# Interface edits in a minibinder against an RnlA/LsoA domain protein

The target was a bacterial toxin RNase RnlA/LsoA N-terminal domain-containing protein from Sporomusaceae.

Target sequence: MSREKMLNREIIVSTIKKFCTVNYQEFTVSNMIHKGGYRHRVEIEADGSHFYVDFHFRENGSTSIDISSGHHMDKKKQIKDAILGDPTCLLVDSKKKVISE

Starting minibinder sequence: SEAEIIRELLRALAYAIFLQYVYYERKGGASSTEELERFAEEQFTPAQLERFDRLFEKNARDGSVDFSAEDYAAIAAD

Computed backbone of the complex, before any changes:
């Protein structure tokens, strides 16, 4: 029995969007993207922070959820520092999109 | 704090996945969060929902949580 077939991924993404609406002023939430194996990822930009939610939907029925906030937050700070100090390293605020309603 | 916000997101996601598994076994695939919320209000007592909370607290760690098939079965049992 495949647990992955039991899940509507749009509902999971909608849950993230509703949570972000309550907790952040500006945010973007990606669709769920299959990264390989059992891993699926949603990327979140919220009030200047960048983090990921990883899901593993395993065939044995186990599920894991992993929110990468510490290490990825450090990487995002490094990217911001590089932008401020290196004009050739440009970030465009292109993911500013509110999808929740 | 950010750590508290992250933990609350983790709980919300674990709960949503649990509800979809139970909903699927009883009704098939869910189409919306509203459908799942109504299902939860109609089908679960506060005591049954506390069972989810206890397993979440047992399994959750620093931004992650794992549930086994046995964990889902224990939450769903009535």
């Amino acid at each position: 029995m495949s647990r992955e077939k039991m899940l509507n991924r749009e509902i999971i993404v909608s849950t993230i969007k509703k949570f972000c609406t309550v907790n952040y002023q500006e945010f973007t939430v990606s669709n769920m993207i299959h990264k390989g194996g059992y891993r699926h990822r949603v990327e979140i930009e919220a009030d200047g922070s960048h983090f990921y939610v990883d899901f593993h939907f395993r065939e044995n029925g186990s599920t894991s959820i992993d929110i990468s906030s510490g290490h990825h937050m450090d990487k995002k700070k490094q990217i911001k520092d590089a932008i401020l100090g290196d004009p050739t390293c440009l970030l465009v605020d292109s993911k500013k999109k509110v999808i929740s309603e | 704090s950010e750590a508290e916000i992250i933990r609350e997101l983790l709980r919300a996601l674990a709960y949503a996945i649990f509800l979809q598994y139970v909903y699927y076994e009883r009704k098939g695939g869910a189409s919306s969060t509203e459908e799942l919320e109504r299902f939860a209000e109609e089908q679960f007592t506060p005591a049954q929902l506390e069972r989810f909370d206890r397993l979440f607290e047992k399994n959750a760690r620093d931004g992650s949580v794992d549930f086994s098939a046995e964990d889902y079965a224990a939450i769903a049992a009535d």

All structures and outcomes described here were computed rather than measured, and real binding may differ.

## The long helix and its flanks

The first design changed binder L to I at position 9, E to R at 34 and Y to H at 72. L9 had touched target I16, F19 and I67, E34 had paired with target K18, and Y72 had hydrogen-bonded to target T63. The variant was predicted to bind about as well as the starting design, which remained the incumbent. I9 retained only target F19 and R34 had no stable partner, while H72 bonded to target T63 and the G61 backbone, possibly compensating.

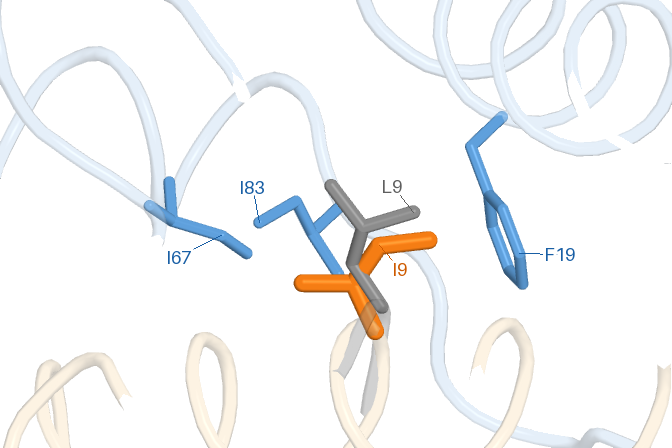
L to I at position 9 near target F19, I67 and I83, with the old binder overlaid on the new pose (old side chain gray, new orange, target residues blue). The close-ups each come from a single predicted structure, whose polar contacts are dashed; the text follows the consensus of the predictions, so the two can differ.

Next came I to V at position 17, which lay against target F55 and I65, and T to E at 33, which touched target I11 and hydrogen-bonded to K18. Compared with the incumbent, this binder showed a gain in predicted affinity, and both edits were carried forward. V17 met target F55 and F57, while E33 kept target I11, bonded to S14 and formed a salt bridge with K18. Either a better hydrophobic fit or charge pairing could have contributed.

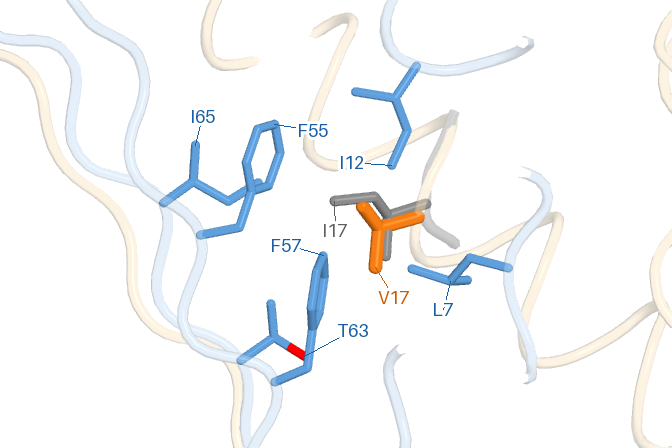
I to V at position 17, among target F55, F57 and I65.

E to A at position 33 removed the carboxylate facing target S14 and K18, while S to H at 64 altered a strand residue resting on target D66. Engagement was predicted to be preserved, and the incumbent stayed. A33 kept only target I11, but H64 hydrogen-bonded to target D66 and binder D66 paired with target R58. Gains along the strand may have balanced the lost pairing with target K18.

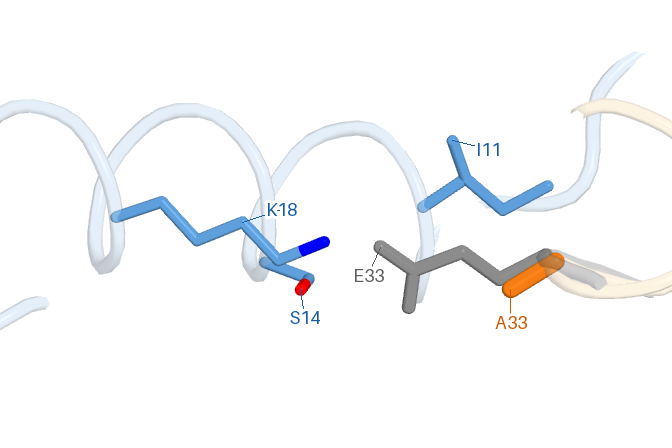
E to A at position 33, beside target I11, S14 and K18.

The following design combined V to I at position 17, Q to M at 20 and S to R at 68. V17 had contacted target F55 and F57, Q20 had met target L7, I11 and the N8 backbone, and S68 had grazed target G61 and S62. In the model, the variant performed worse than the incumbent. I17 and M20 both found packing partners and R68 stayed peripheral, but methionine could not replace the amide's hydrogen bond to target N8, a plausible cost.

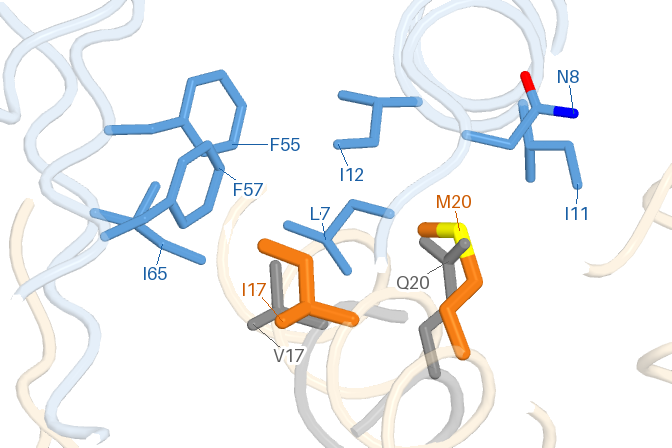
V to I at position 17 and Q to M at 20, with target L7, N8, I11 and F55.

Around the binder's second helix, the edits were S to Y at position 32, E to N at 33 and L to W at 36. All had lain near target I11, with E33 also engaging target S14 and K18. This variant was predicted to bind far worse. None of the new side chains held a stable contact, the binder shifted, and links to target N8 and K18 disappeared. The aromatic groups may have been too bulky here.

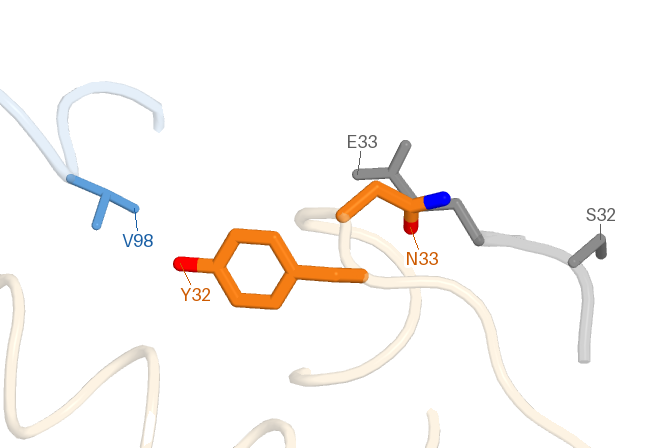
S to Y at position 32 and E to N at 33, with target V98 and the old binder overlaid on the new pose.

On the long first helix, L to V at position 10 accompanied Y to L at 24. L10 had covered target I65 and I67, and Y24 had rested on target M6. Relative to the incumbent, the binder showed a loss of computed affinity. L24 reached target R3 and M6, but V10 kept only target I67, suggesting that the shorter side chain covered the hydrophobic strand less well.

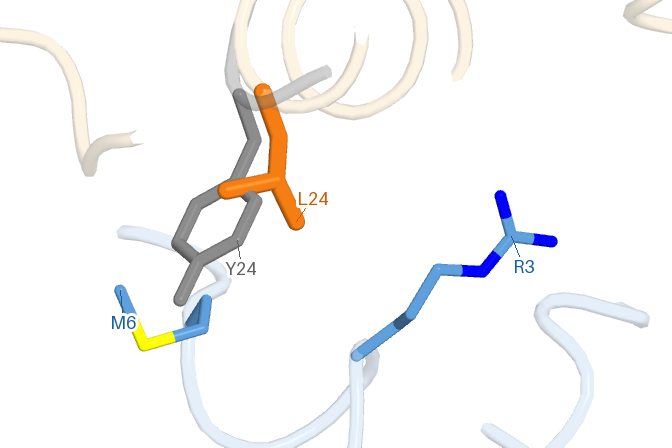
Y to L at position 24 near target R3 and M6, with the old binder overlaid on the new pose.

L to Y at position 9 and Y to Q at 21 affected separate patches: L9 had faced target I16, F19 and I67, and Y21 target R3, M6, L7 and T63. With these edits, engagement was expected to be severely impaired. Y9 reached toward target I79 and I83 in a shifted pose, while Q21 scarcely met the target. Crowding at 9 and lost aromatic packing at 21 were both possible causes.

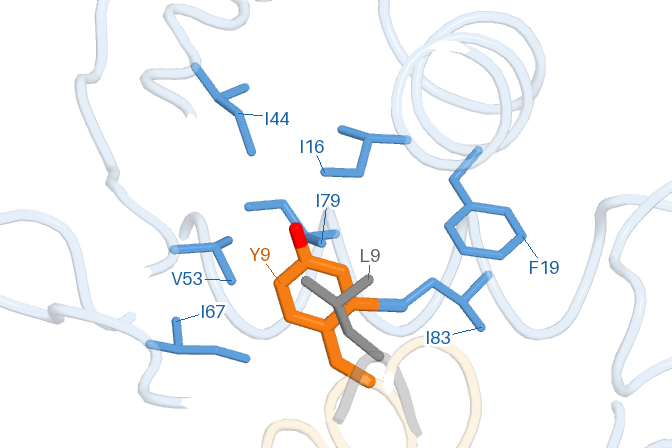
L to Y at position 9 among target F19, I67, I79 and I83, with the old binder overlaid on the new pose.

Another design carried I to H at position 5, which touched target F19 and N23, and Y to F at 24, which touched target M6. Its predicted performance was on par with the incumbent, which was retained. Both residues kept their partners, and H5 added a hydrogen bond to target N23. The tyrosine hydroxyl at 24 therefore appeared dispensable.

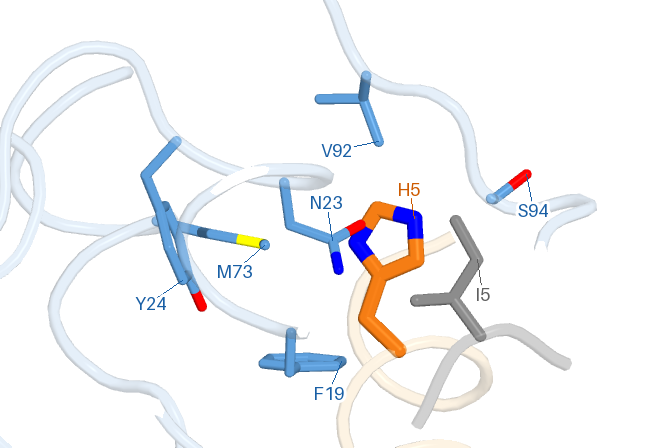
I to H at position 5, beside target F19, N23 and Y24.

## The paired strand and neighbouring helices

Y to F at position 24, over target M6, recurred with E to A at 8 and F to V at 67. E8 had brushed target F19, and F67 had shared a backbone hydrogen bond with target T63. The variant was expected to bind worse. A8 packed against target F19 and the other edited sites kept their contacts, but binder Y21 lost target M6 and T63. Removing the ring at 67 may have unsettled nearby packing.

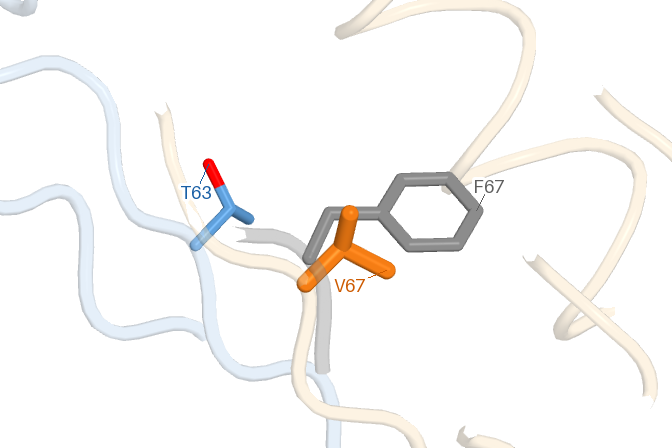
F to V at position 67, opposite target T63.

The next edits were Y to T at position 24, E to I at 33 and L to Q at 36. Y24 had covered target M6, E33 had engaged target I11, S14 and K18, and L36 had touched target I11. Against the incumbent, predicted affinity fell. T24 had no lasting contact, I33 merely packed against target K18, and Q36 set a polar group beside target I11. Poorer cover of target M6 and I11 was a likely contributor.

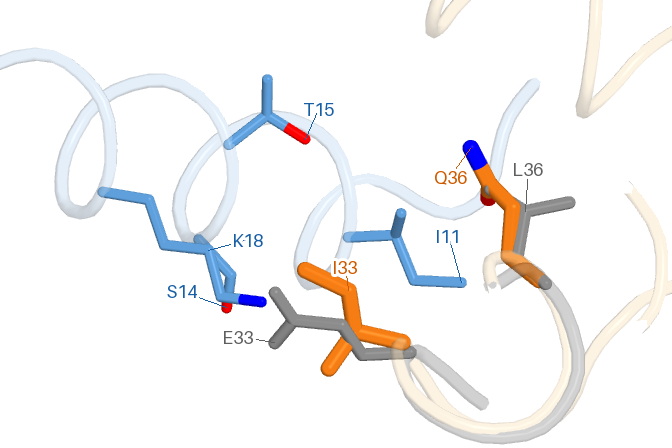
E to I at position 33 and L to Q at 36 near target I11, S14 and K18, with the old binder overlaid on the new pose.

A to M at position 14 and V to L at 65 converged on target I65, which A14 had grazed and V65 had held through both backbone and side chain. Engagement was predicted to be impaired. M14 remained marginal, and L65 kept the backbone bond but lost the packing. Binder contacts with target G61 and T63 also thinned, suggesting that the extra bulk disturbed the fit along the strand.

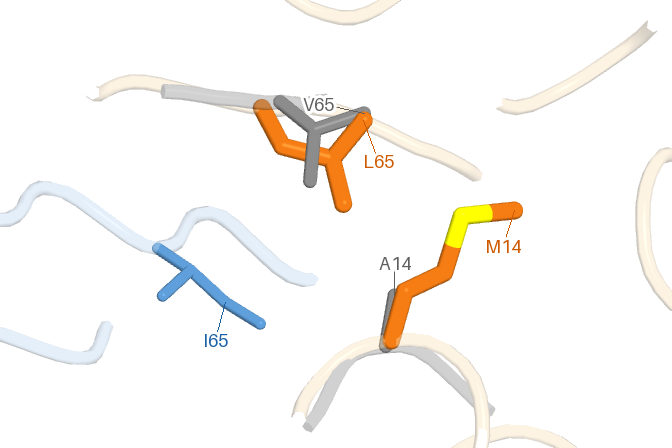
V to L at position 65 and A to M at 14, around target I65.

L to W at position 10, L to F at 13 and Y to S at 24 followed. L10 had contacted target I65 and I67, L13 target T15, I16, V53 and F55, and Y24 target M6. The modelled variant performed far worse than the incumbent. It could not be placed reliably, so its contacts were unknown, although larger rings may have overfilled the centre of the interface.

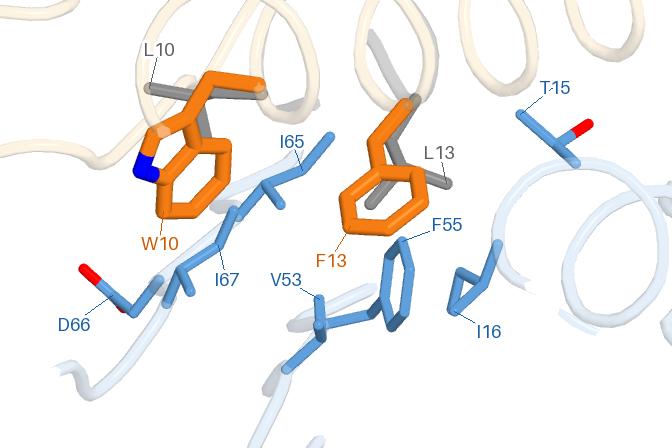
L to F at position 13 and L to W at 10, laid onto the earlier pose near target I16, V53, F55 and I65.

A further design made the edits I to R at position 5, Y to W at 21 and D to E at 66. I5 had touched target F19 and N23, Y21 target R3, M6, L7 and T63, and binder D66 target S64. The variant was predicted to bind about equally well, leaving the incumbent in place. R5 kept only target N23 and W21 only target R3 and M6, losses perhaps offset by a salt bridge from E66 to target R58.

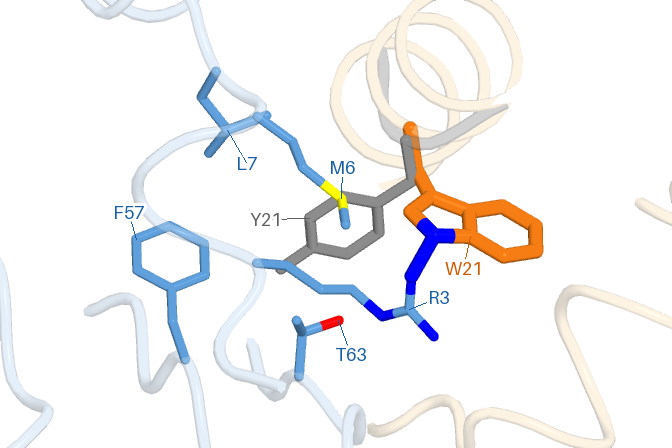
Y to W at position 21, with target R3, M6, L7 and T63.

## The rim and the hydrophobic centre

D to E at position 66 was then combined with A to E at 69 and Y to F at 72. The old residues had contacted target S64, G61 and T63, respectively. Compared with the incumbent, this binder gained predicted affinity, and all three edits were carried forward. E66 paired with target R58 and bonded to S62, binder E69 and E25 both paired with target R3, and F72 still rested on target T63. Complementing the arginines plausibly helped, though no edit was tested alone.

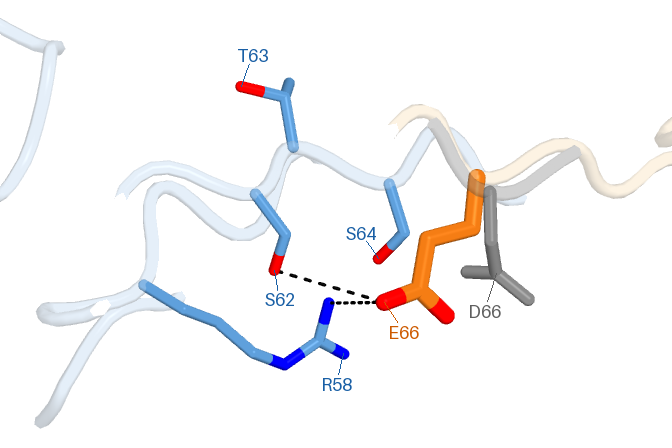
D to E at position 66, beside target R58, S62 and S64.

E to D at position 2, I to A at 5 and Y to L at 24 shortened residues that had, respectively, grazed target F51 and packed against target F19 and M6. Engagement was expected to suffer. D2 had no stable contact, A5 kept target F19, and L24 met target R3 and M6. As in the earlier L24 design, binder Y21 lost target M6 and binder Q20 lost target I11, hinting that a ring at 24 supported its neighbours.

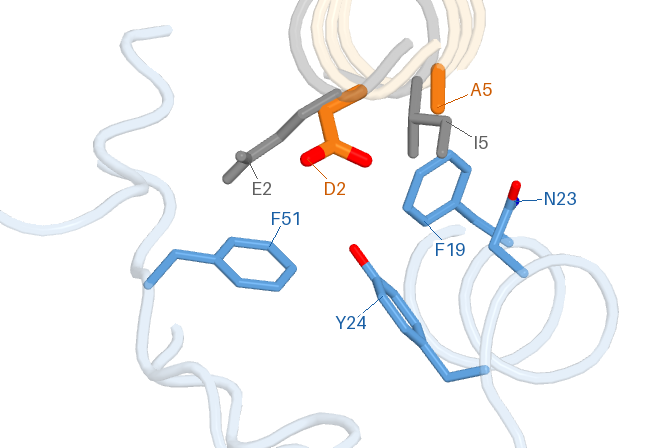
I to A at position 5 and E to D at 2, near target F19, N23 and F51.

The next design carried E to Y at position 25, F to W at 67 and E to V at 69. Both glutamates had paired with target R3, and F67 had bonded to the target T63 backbone. Its computed performance fell far below the incumbent's. Y25, W67 and V69 packed against target M6, I65 and G61, respectively, but the salt bridges to target R3 were gone. Lost charge pairing, added bulk at 67 or both could have been responsible.

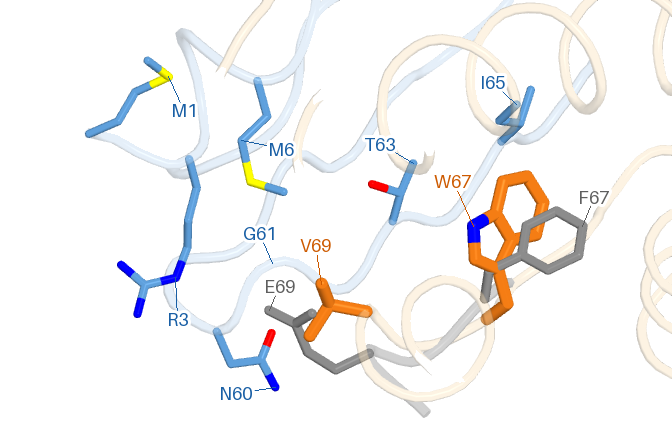
E to V at position 69 and F to W at 67, with target R3, G61, T63 and I65.

I to F at position 5 and V to W at 65 replaced side chains lying against target F19 and I65, respectively. The variant was predicted to bind far worse. F5 spread across target F19, N23 and Y24, while W65 kept its backbone bond but packed against target I83 instead of I65. Together with the leucine variant, this suggested that position 65 suited a compact side chain.

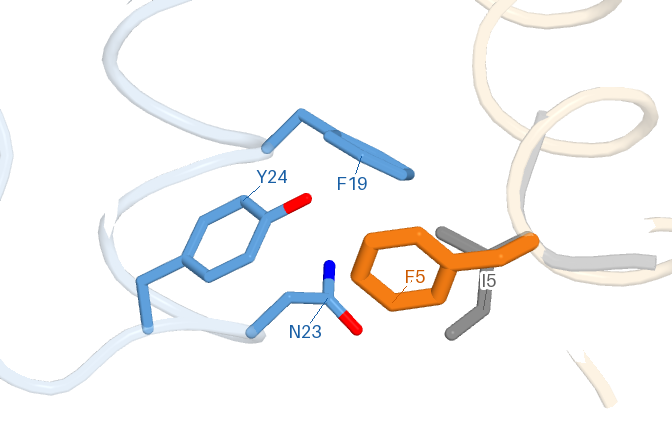
I to F at position 5 near target F19, N23 and Y24, with the old binder overlaid on the new pose.

E to R at position 8 was combined with L to E at 13 and E to D at 33. E8 had touched target F19, L13 target T15, I16, V53, F55 and I65, and E33 target I11, S14 and K18. Relative to the incumbent, the binder showed a large loss of predicted affinity. No dependable pose emerged to explain it, but burying a carboxylate at 13 would probably have been costly.

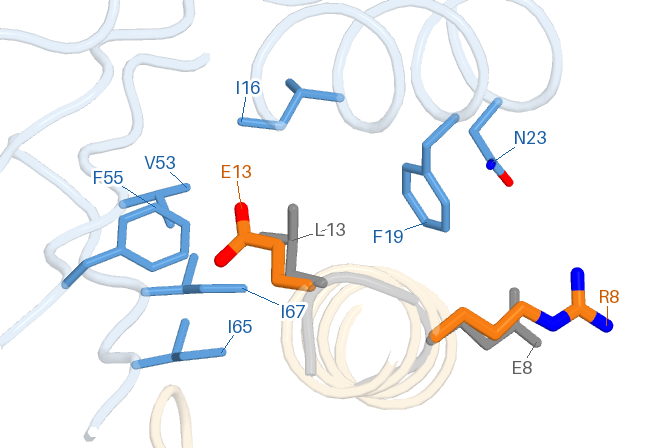
L to E at position 13 and E to R at 8, laid onto the earlier pose near target I16, F19, V53 and F55.

## The interface as a whole

The best design overall carried I to V at position 17, T to E at 33, D to E at 66, A to E at 69 and Y to F at 72. It was predicted to bind far better than the starting design, with a confidently modelled interface.

Final sequence: SEAEIIRELLRALAYAVFLQYVYYERKGGASSEEELERFAEEQFTPAQLERFDRLFEKNARDGSVEFSEEDFAAIAAD

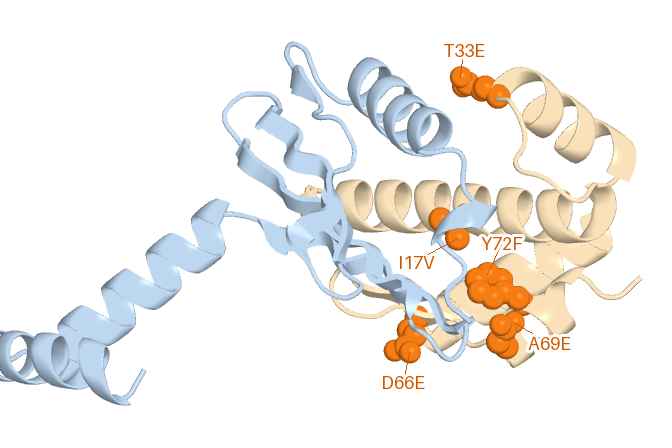
The final complex, with the target pale blue, the binder pale orange and side chains that differ from the start as orange spheres.

The predictions favored moderately sized aliphatic residues at the centre, with binder L9, L10, L13 and V17 covering the surface around target F19, F55, I65 and I67. Further along the helix, they favored an amide at 20 for the target N8 backbone and aromatic rings at 21 and 24 over target M6, with binder L36 covering target I11 nearby. Binder G63, V65 and F67 paired through their backbones with target I67, I65 and T63, and designs that replaced that valine or phenylalanine were predicted to fare worse.

At the rim, the predictions favored acidic side chains: binder E25 and E69 for target R3, E66 for target R58, and E33 and E37 for target K18, although that last pairing appeared replaceable. Position 5 tolerated histidine or arginine. Because edits always came in groups, these preferences remained inferences, but the predictions argued against charge at 13, extra bulk at 9, 10, 13, 36 or 65, and removal of the glutamates facing target R3.